The target is excisionase from Bacillota: MGNNQTELNNSGNRSETVPVWVKPYLTIDEATAYTGIGRDKLYEMTSQEKCPFVLWVGNRRMIKRRVFDEYIEKMYSI

The starting antibody Fv, numbered sequentially along each chain: VH: EVQLVESGGGLVQPGGSLRLSCAASGFTFRFKLMTWVRQAPGKGLEWVSVITGGGNTYYADSVKGRFTISRHNSKNTLFLQMNSLRAEDTAVYYCARFALYRLGGVWGQGTTVTVSS VL: DIQMTQSPSSLSASVGDRVTITCRASQSISNFLNWYQQKPGKAPKLLIFAGDDLYTGAPSRFSGSGSGTDFTLTISSLQPEDFATYYCQQYYSSSPFTFGQGTKLEIK

The two are predicted to dock like this:
């Protein structure tokens, strides 16, 4: 079964299945699913003082997806 | 420069299998959404499948359970394994980098799959 | 599934004309819509993404507008190389993504 089955098992309501690629802000777990960059690596990157794509909402970190897309396009290695 | 080159198309009997490949170059393949889109002769475009950088896969209902999208990031290659092929799967199959921002939206030239007795 | 209905299915126009093609979604897709151009025997090319953002490689005579359910592709001054079929595609829902049926543009 593909990942589509997991999305449909949530009572058939598609409001919780908004694709990660249309979201303006991602959690760390969503960004891992979107790009394949590991959770620990994303925590490391977002903890850097000058991280251009982190957004702090209280104590929670979020990833600004469009900035993140442009940032990873320029990356040589991770 | 960004390029996508499909291969693996051909003539196959109904019920047969075929594996398409797409070689990518000129961009950081491992992080991008990659997709397959097909076009039957004289018809419009039909989305087939998408795979995220993290390996999550999504399929059109018409191909679920028969087709499998996959990627080999170290070889910059996207695949489509097509099983239990039907006449209605006859099409040109395009590999594409999905367009999410101003620099996205690259398509290959396509590879032809013909399913016929 | 989200149905995408294009209008017109075909049209003929002269070089220099302003051409408008519409795409209607069966439900709101916000601005998650792409426009593509396809010439006979060739792969599609992206023109517009996110409803109204011009793709870097597309000519400036192309523009997109709309959000929600109603979207428009406009060619401000038709050129001979614009003879093609045009498709819209929604990417709001991955179950599944869907294309419009296409609009064939013929140059008189």
């Amino acid at each position: 079964m593909g990942n589509n089955q997991t999305e449909l098992n949530n009572s058939g309501n598609r409001s919780e299945t908004v694709p990660v690629w249309v979201k303006p802000y991602l959690t760390i777990d969503e960004a891992t699913a979107y790009t394949g960059i590991g959770r620990d690596k994303l925590y490391e990157m977002t903890s850097q003082e000058k991280c251009p794509f982190v957004l702090w909402v209280g104590n929670r970190r979020m990833i600004k997806r469009r900035v993140f897309d442009e940032y990873i396009e320029k990356m040589y290695s991770i | 420069e960004v390029q996508l080159v499909e291969s693996g198309g051909g003539l196959v009997q109904p019920g047969g299998s075929l594996r398409l490949s797409c070689a990518a170059s000129g961009f950081t393949f491992r992080f991008k959404l990659m997709t397959w889109v097909r076009q039957a002769p004289g018809k419009g475009l039909e989305w087939v499948s998408v795979i995220t950088g993290g390996g999550n896969t999504y399929y059109a209902d018409s191909v679920k359970g028969r087709f499998t999208i996959s990627r080999h990031n170290s070889k910059n290659t996207l695949f489509l394994q097509m099983n239990s092929l039907r006449a209605e799967d006859t099409a040109v199959y395009y590999c594409a980098r999905f367009a999410l921002y101003r620099l996205g939206g690259v398509w290959g030239q396509g590879t032809t799959v013909t399913v016929s007795s | 599934d989200i149905q995408m209905t294009q209008s017109p299915s075909s049209l003929s126009a002269s070089v220099g004309d302003r051409v408008t093609i519409t795409c209607r979604a069966s439900q709101s897709i916000s601005n998650f819509l792409n426009w593509y151009q396809q010439k006979p025997g060739k792969a599609p090319k992206l023109l517009i993404f996110a409803g109204d953002d011009l793709y870097t490689g597309a000519p400036s005579r192309f523009s997109g507008s709309g959000s929600g359910t109603d979207f428009t592709l406009t060619i401000s001054s038709l050129q001979p190389e614009d003879f093609a079929t045009y498709y819209c595609q929604q990417y709001y829902s991955s179950s599944p993504f869907t294309f419009g049926q296409g609009t064939k543009l013929e140059i008189k």

All structures and outcomes here come from computed predictions of the interface, with no affinities measured.

Per the model, binding after heavy-chain T57N and light-chain F32M moves downward from the starting sequence. N57, in CDR-H2, adds hydrogen bonds to the backbone of target N3, and M32 keeps the CDR-L1 contact with target V22. However, light-chain S94 loses target W21. That loss, or a poorer fit without the aromatic ring, may outweigh the new bonds.

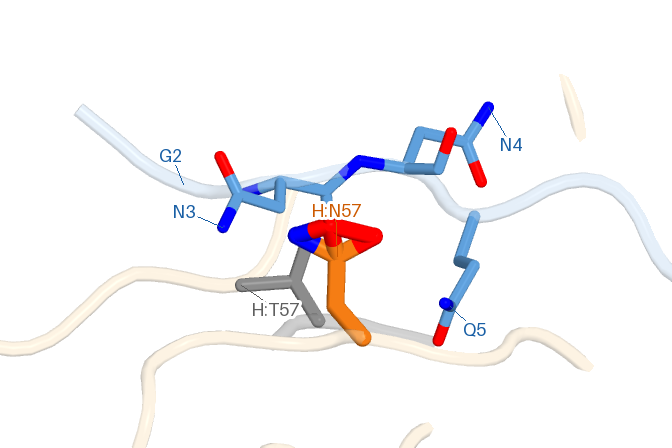
Heavy-chain T57N near target N3, with the old side chain gray, the new one orange and target residues blue. The close-ups each come from a single predicted structure, whose polar contacts are dashed; the text goes by what most predictions agree on, which may be fewer bonds.

With heavy-chain G54T and N56S, the predicted grip on the target loosens sharply. No reliable complex emerges to inspect. In the parent sequence, G54 makes a backbone hydrogen bond with target A33, which N56 only grazes. Glycine allows turns and close approaches that threonine resists, making G54T the likelier cause.

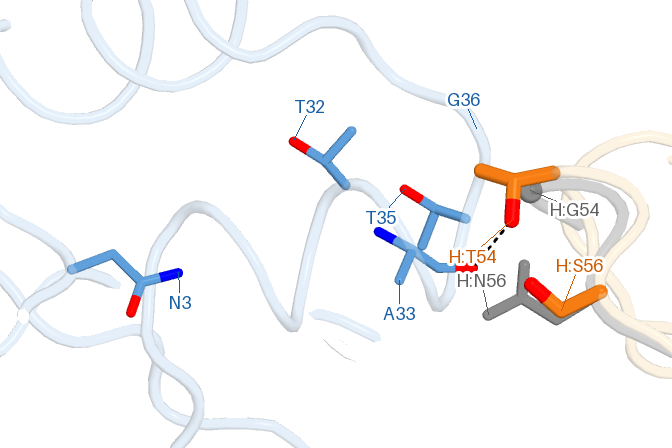
Heavy-chain G54T and N56S near target T32, A33 and T35.

The next design carries heavy-chain T52S and Y58N, and its predicted affinity falls steeply. The model cannot settle on a binding mode. Both original CDR-H2 residues lie against target W21, and T52 also contacts target Y34 and bonds to the A33 backbone. Shrinking both probably strips away nonpolar surface that the tryptophan needs.

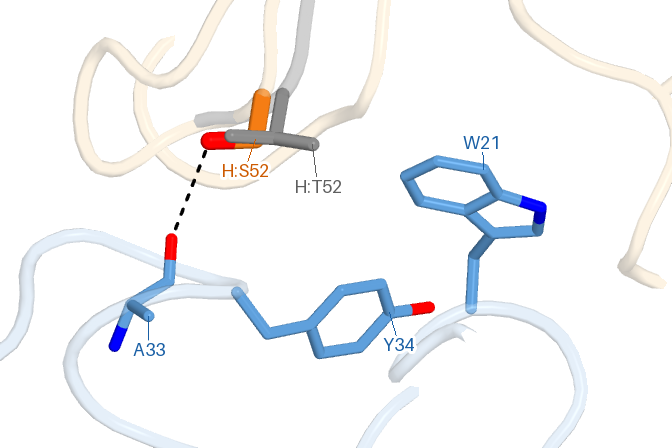
Heavy-chain T52S beside target W21, A33 and Y34.

Set against the parent sequence, heavy-chain G54N, T57R and Y58T give far inferior predicted binding. The placement is again uncertain. T57 has no stable contact to lose, so replacing the glycine at target A33 or the ring at target W21 seems more important.

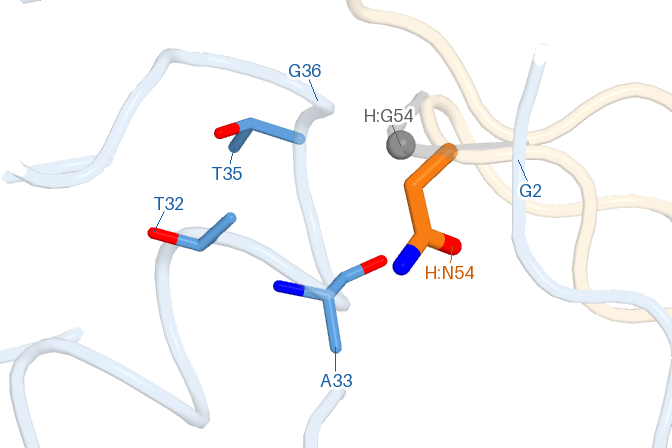
Heavy-chain G54N near target T32, A33 and T35.

Due to heavy-chain L33I and N56D, the modelled interaction is undermined. I33, in CDR-H1, still meets target W21 and Y34, while D56 remains peripheral, brushing target G2, N3 and A33. Isoleucine branches closer to the backbone and may fit the rings less well, but the contacts do not settle it.

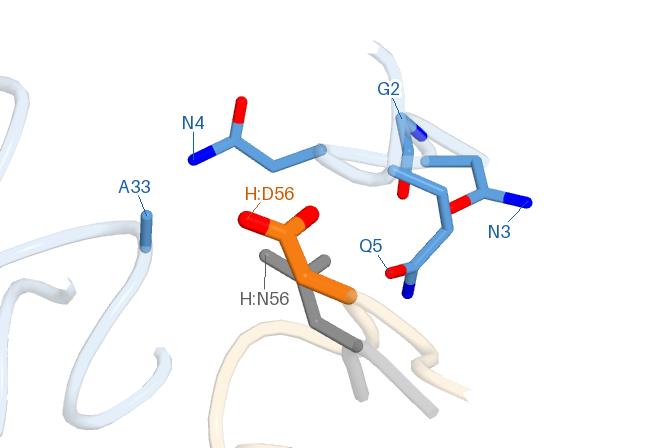
Heavy-chain N56D near target G2, N3 and A33.

When it comes to heavy-chain G54D, Y59F and L100M, predicted binding gets much worse. There is no trustworthy structure to read. Y59 has no regular partner in the parent sequence, whereas L100, in CDR-H3, rests against target W21 and Y34. Methionine could disturb that fit, though the loss of G54 is a recurring suspect.

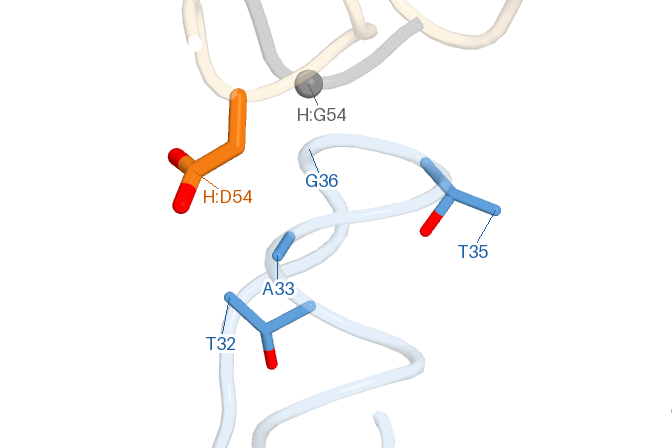
Heavy-chain G54D near target A33, T35 and G36.

After heavy-chain F31V and K32R plus light-chain F97M, computed binding moves upward. V31 keeps the hydrophobic patch of target T35, I37 and I72, giving up I78. R32 lies against target E73, where lysine made a salt bridge. Flexible M97 retains the CDR-L3 contact with target W21, and heavy-chain Y101 gains contact with target R66. The benefit cannot be assigned to one mutation, and all three enter the parent sequence.

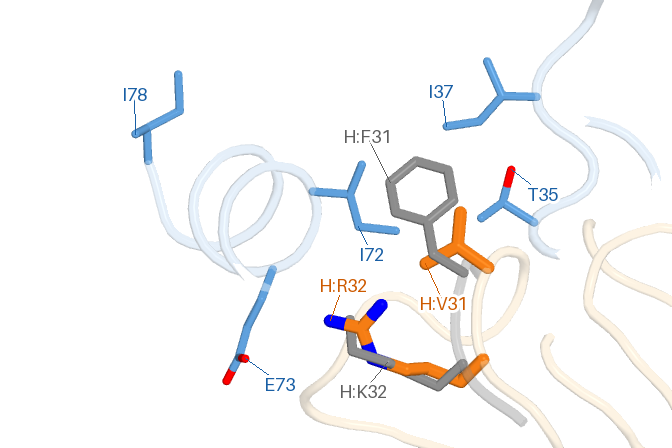
Heavy-chain F31V and K32R beside target T35, I37, I72 and E73.

The modelled grip of the heavy-chain T28R and G54K design loosens greatly. R28 contacts target Y76 just as threonine does. K54 leans on target T32 and A33 but loses the backbone hydrogen bond, and heavy-chain T52 leaves target W21. CDR-H2 seems to be unseated, and new polar contacts to target D69 and R66 do not compensate.

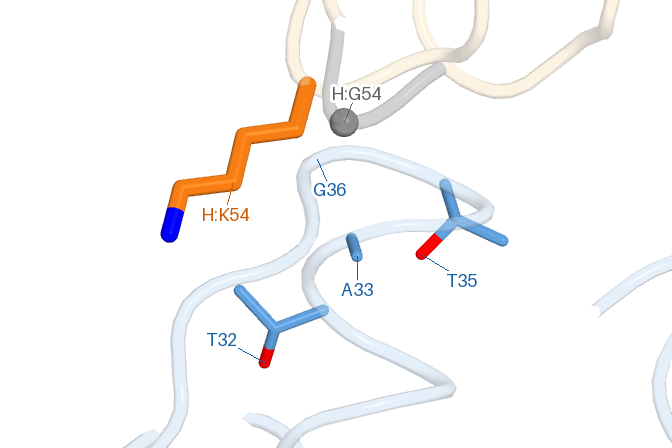
Heavy-chain G54K beside target T32 and A33.

Heavy-chain G53Q and light-chain P96W modify the binder next, and its expected affinity drops a long way. The model finds no convincing arrangement. In the parent sequence, G53 bonds backbone to backbone with target Y34 and P96 sits against target W21, so added bulk could crowd either site.

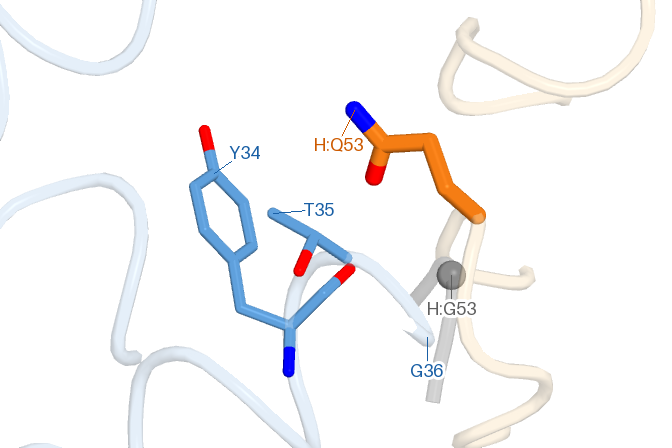
Heavy-chain G53Q near target Y34, T35 and G36.

Compared with the parent sequence, heavy-chain V31Y and L103P with light-chain M97F are predicted to bind far more weakly. Y31 covers the same patch as valine, but P103 loses target E73, F97 fails to hold target W21, and the binder shifts. Proline may distort CDR-H3, although its effect is not isolated.

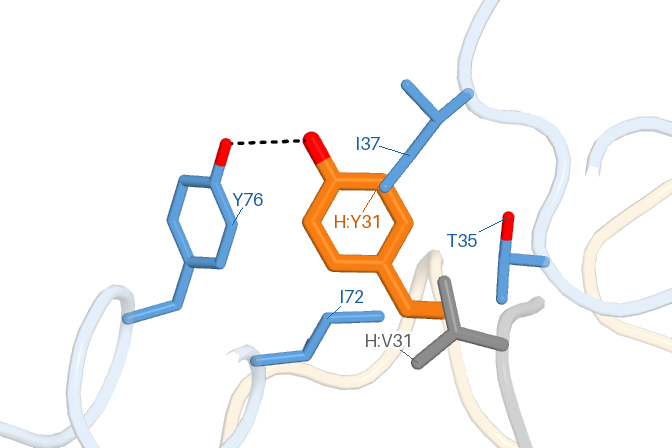
Heavy-chain V31Y beside target T35, I37 and I72.

With heavy-chain V31F and N56D, the computed interaction is essentially undisturbed, and the parent sequence stays. F31 contacts target T35, I37 and I72 as valine does, and D56 only skims target A33. The patch apparently accepts either hydrophobe. This also points tentatively to L33I as the problem when it accompanied N56D.

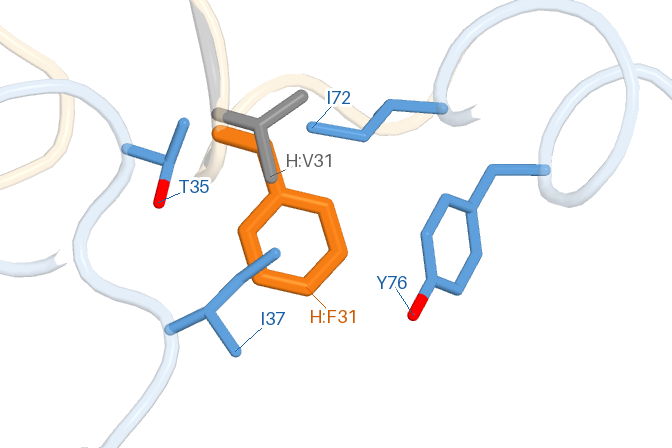
Heavy-chain V31F beside target T35, I37 and I72.

As for heavy-chain Y101N and light-chain N31E, predicted binding gets better. Y101 hydrogen-bonds to target R65 and R66, whereas the shorter N101 only brushes target D69 and E73. Meanwhile, light-chain position 31 goes from having no stable partner to forming a salt bridge with target R66. A carboxylate plausibly suits that arginine better than tyrosine does. Both mutations carry forward.

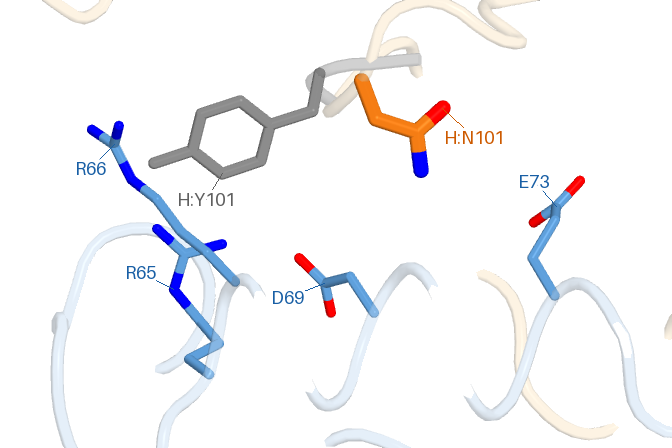
Heavy-chain Y101N near target R65, R66, D69 and E73.

Per the model, binding after heavy-chain T52V and G53D moves far downward. V52 still contacts target W21 and Y34 but lacks the hydroxyl to bond with the A33 backbone. D53 meets target T35 and loses the backbone bond to Y34. Heavy-chain V31 and L33 also shed contacts, while R32 gains a salt bridge to target D69. The two lost hydrogen bonds probably help position both loops.

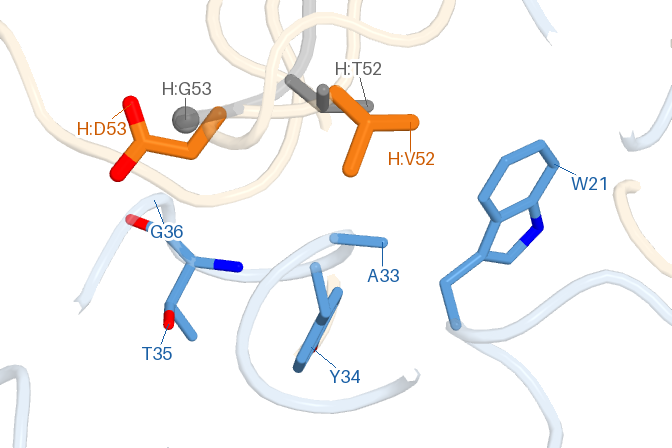
Heavy-chain T52V and G53D beside target W21, A33, Y34 and T35.

The predicted grip of the heavy-chain R30L and Y58Q design loosens. Position 30 only grazes the target around T35, before and after. Q58 loses the tyrosine's contact with target W21, and heavy-chain L33 loses target Y34. Despite gains elsewhere, including at target Y76, the missing ring looks the likelier cost.

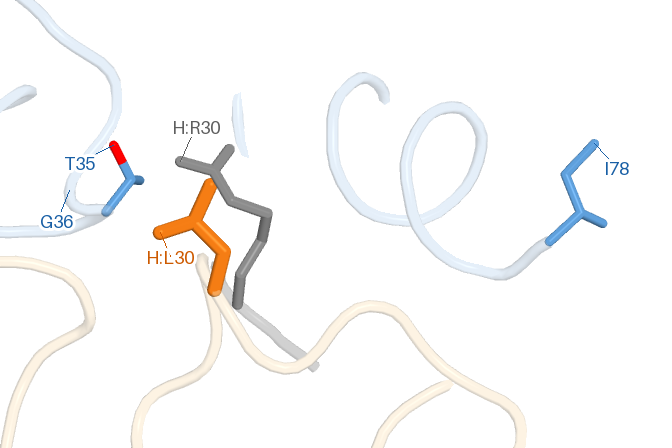
Heavy-chain R30L near target T35, G36 and I78.

Through heavy-chain R30S and V50W, computed affinity falls heavily. S30 loses arginine's faint contacts with target G36 and I78, while W50 presses against target W21, which valine hardly reaches. The contacts give no clear explanation, though tryptophan may be too large here. Both designs replacing R30 do worse, so it could matter too.

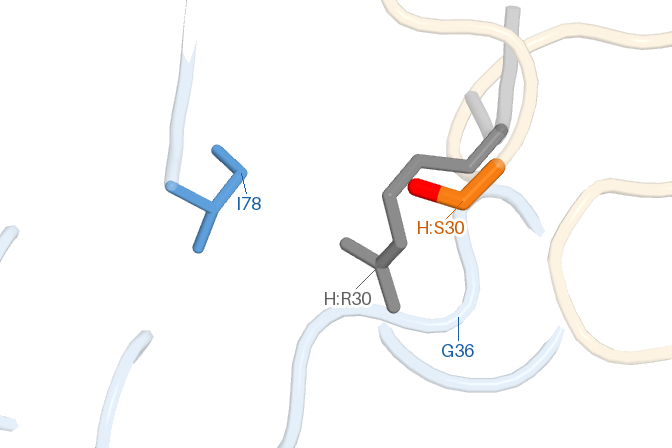
Heavy-chain R30S near target G36 and I78.

Set beside the parent sequence, heavy-chain R32K with light-chain Y91K shows much poorer predicted binding. K32 preserves the salt bridge to target E73. K91 keeps a backbone hydrogen bond to target W21 but loses the ring's contact with target V22. Heavy-chain F98 also gains W21 as T52 loses it. A charge probably suits this nonpolar patch poorly.

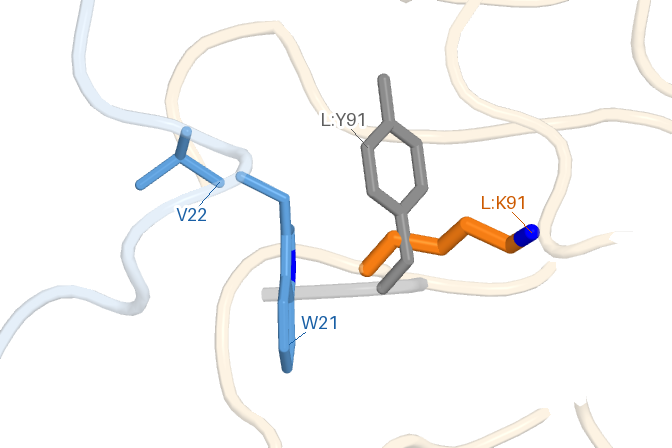
Light-chain Y91K beside target W21 and V22.

Due to heavy-chain L33F and light-chain E31S, the modelled interaction is badly undermined. F33 still touches target W21 and Y34, but S31 loses the salt bridge to target R66. The binder shifts, gaining contacts at target Y76 and I78, while heavy-chain V31 leaves target T35 and I37 and R32 loses its bridge to E73. Either the extra bulk or the missing charge could be responsible.

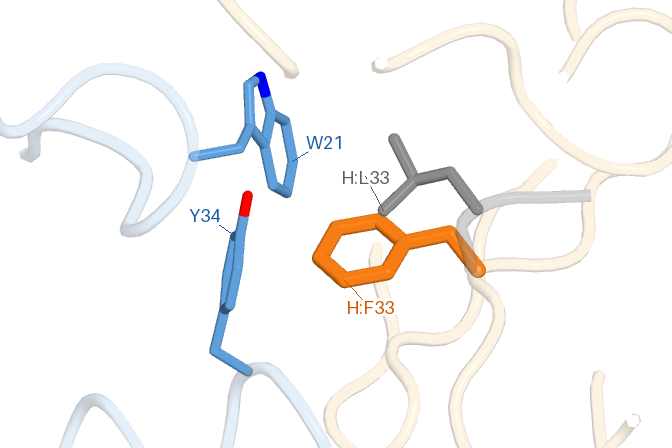
Heavy-chain L33F beside target W21 and Y34.

When it comes to heavy-chain T28V and L100Q, predicted binding gets better. Threonine only skims the target's C-terminal tail, whereas the more hydrophobic V28 settles against M75, Y76 and S77. Q100 trades leucine's packing with target W21 and Y34 for a hydrogen bond to Y34 and contact with D69. Heavy-chain N101 also gains a bond to the target D69 backbone. An amide seems to suit this boundary between aromatic and acidic residues. Both mutations are kept, and either may contribute.

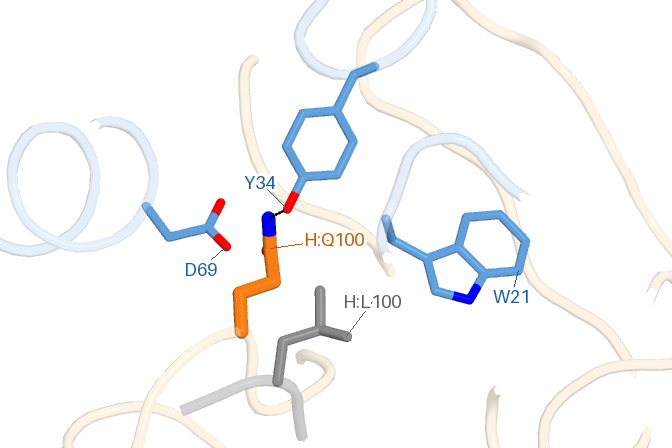
Heavy-chain L100Q beside target W21, Y34 and D69.

That design is the best overall and is predicted to bind far better than the start. It carries heavy-chain T28V, F31V, K32R, L100Q and Y101N, with light-chain N31E and F97M: VH: EVQLVESGGGLVQPGGSLRLSCAASGFVFRVRLMTWVRQAPGKGLEWVSVITGGGNTYYADSVKGRFTISRHNSKNTLFLQMNSLRAEDTAVYYCARFAQNRLGGVWGQGTTVTVSS VL: DIQMTQSPSSLSASVGDRVTITCRASQSISEFLNWYQQKPGKAPKLLIFAGDDLYTGAPSRFSGSGSGTDFTLTISSLQPEDFATYYCQQYYSSSPMTFGQGTKLEIK

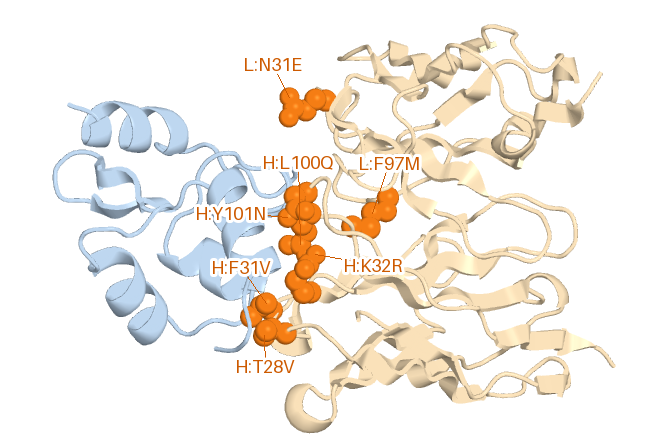
The final complex, with the target pale blue, the binder pale orange and side chains that differ from the start as orange spheres.

For this target, the predictions favor a close, largely nonpolar fit around W21, V22 and Y34, supplied by heavy-chain L33, T52 and Y58 and light-chain F32, Y91, Y92, P96 and M97. They also favor heavy-chain G53, G54 and the T52 hydroxyl for bonding to the target backbone at A33 and Y34. Heavy-chain position 31 takes valine or phenylalanine against target T35, I37 and I72, and V28 covers the target's tail.

On the charged helix, the favored design pairs target E73 with heavy-chain R32 and R97, and target R66 with light-chain E31. The amides at heavy-chain Q100 and N101 add hydrogen bonds to target Y34 and D69.

The predictions argue against replacing either CDR-H2 glycine, removing the rings at heavy-chain Y58 or light-chain Y91, reshaping heavy-chain L33, or crowding target W21. Since every design changes several residues, these preferences for individual positions remain inferences.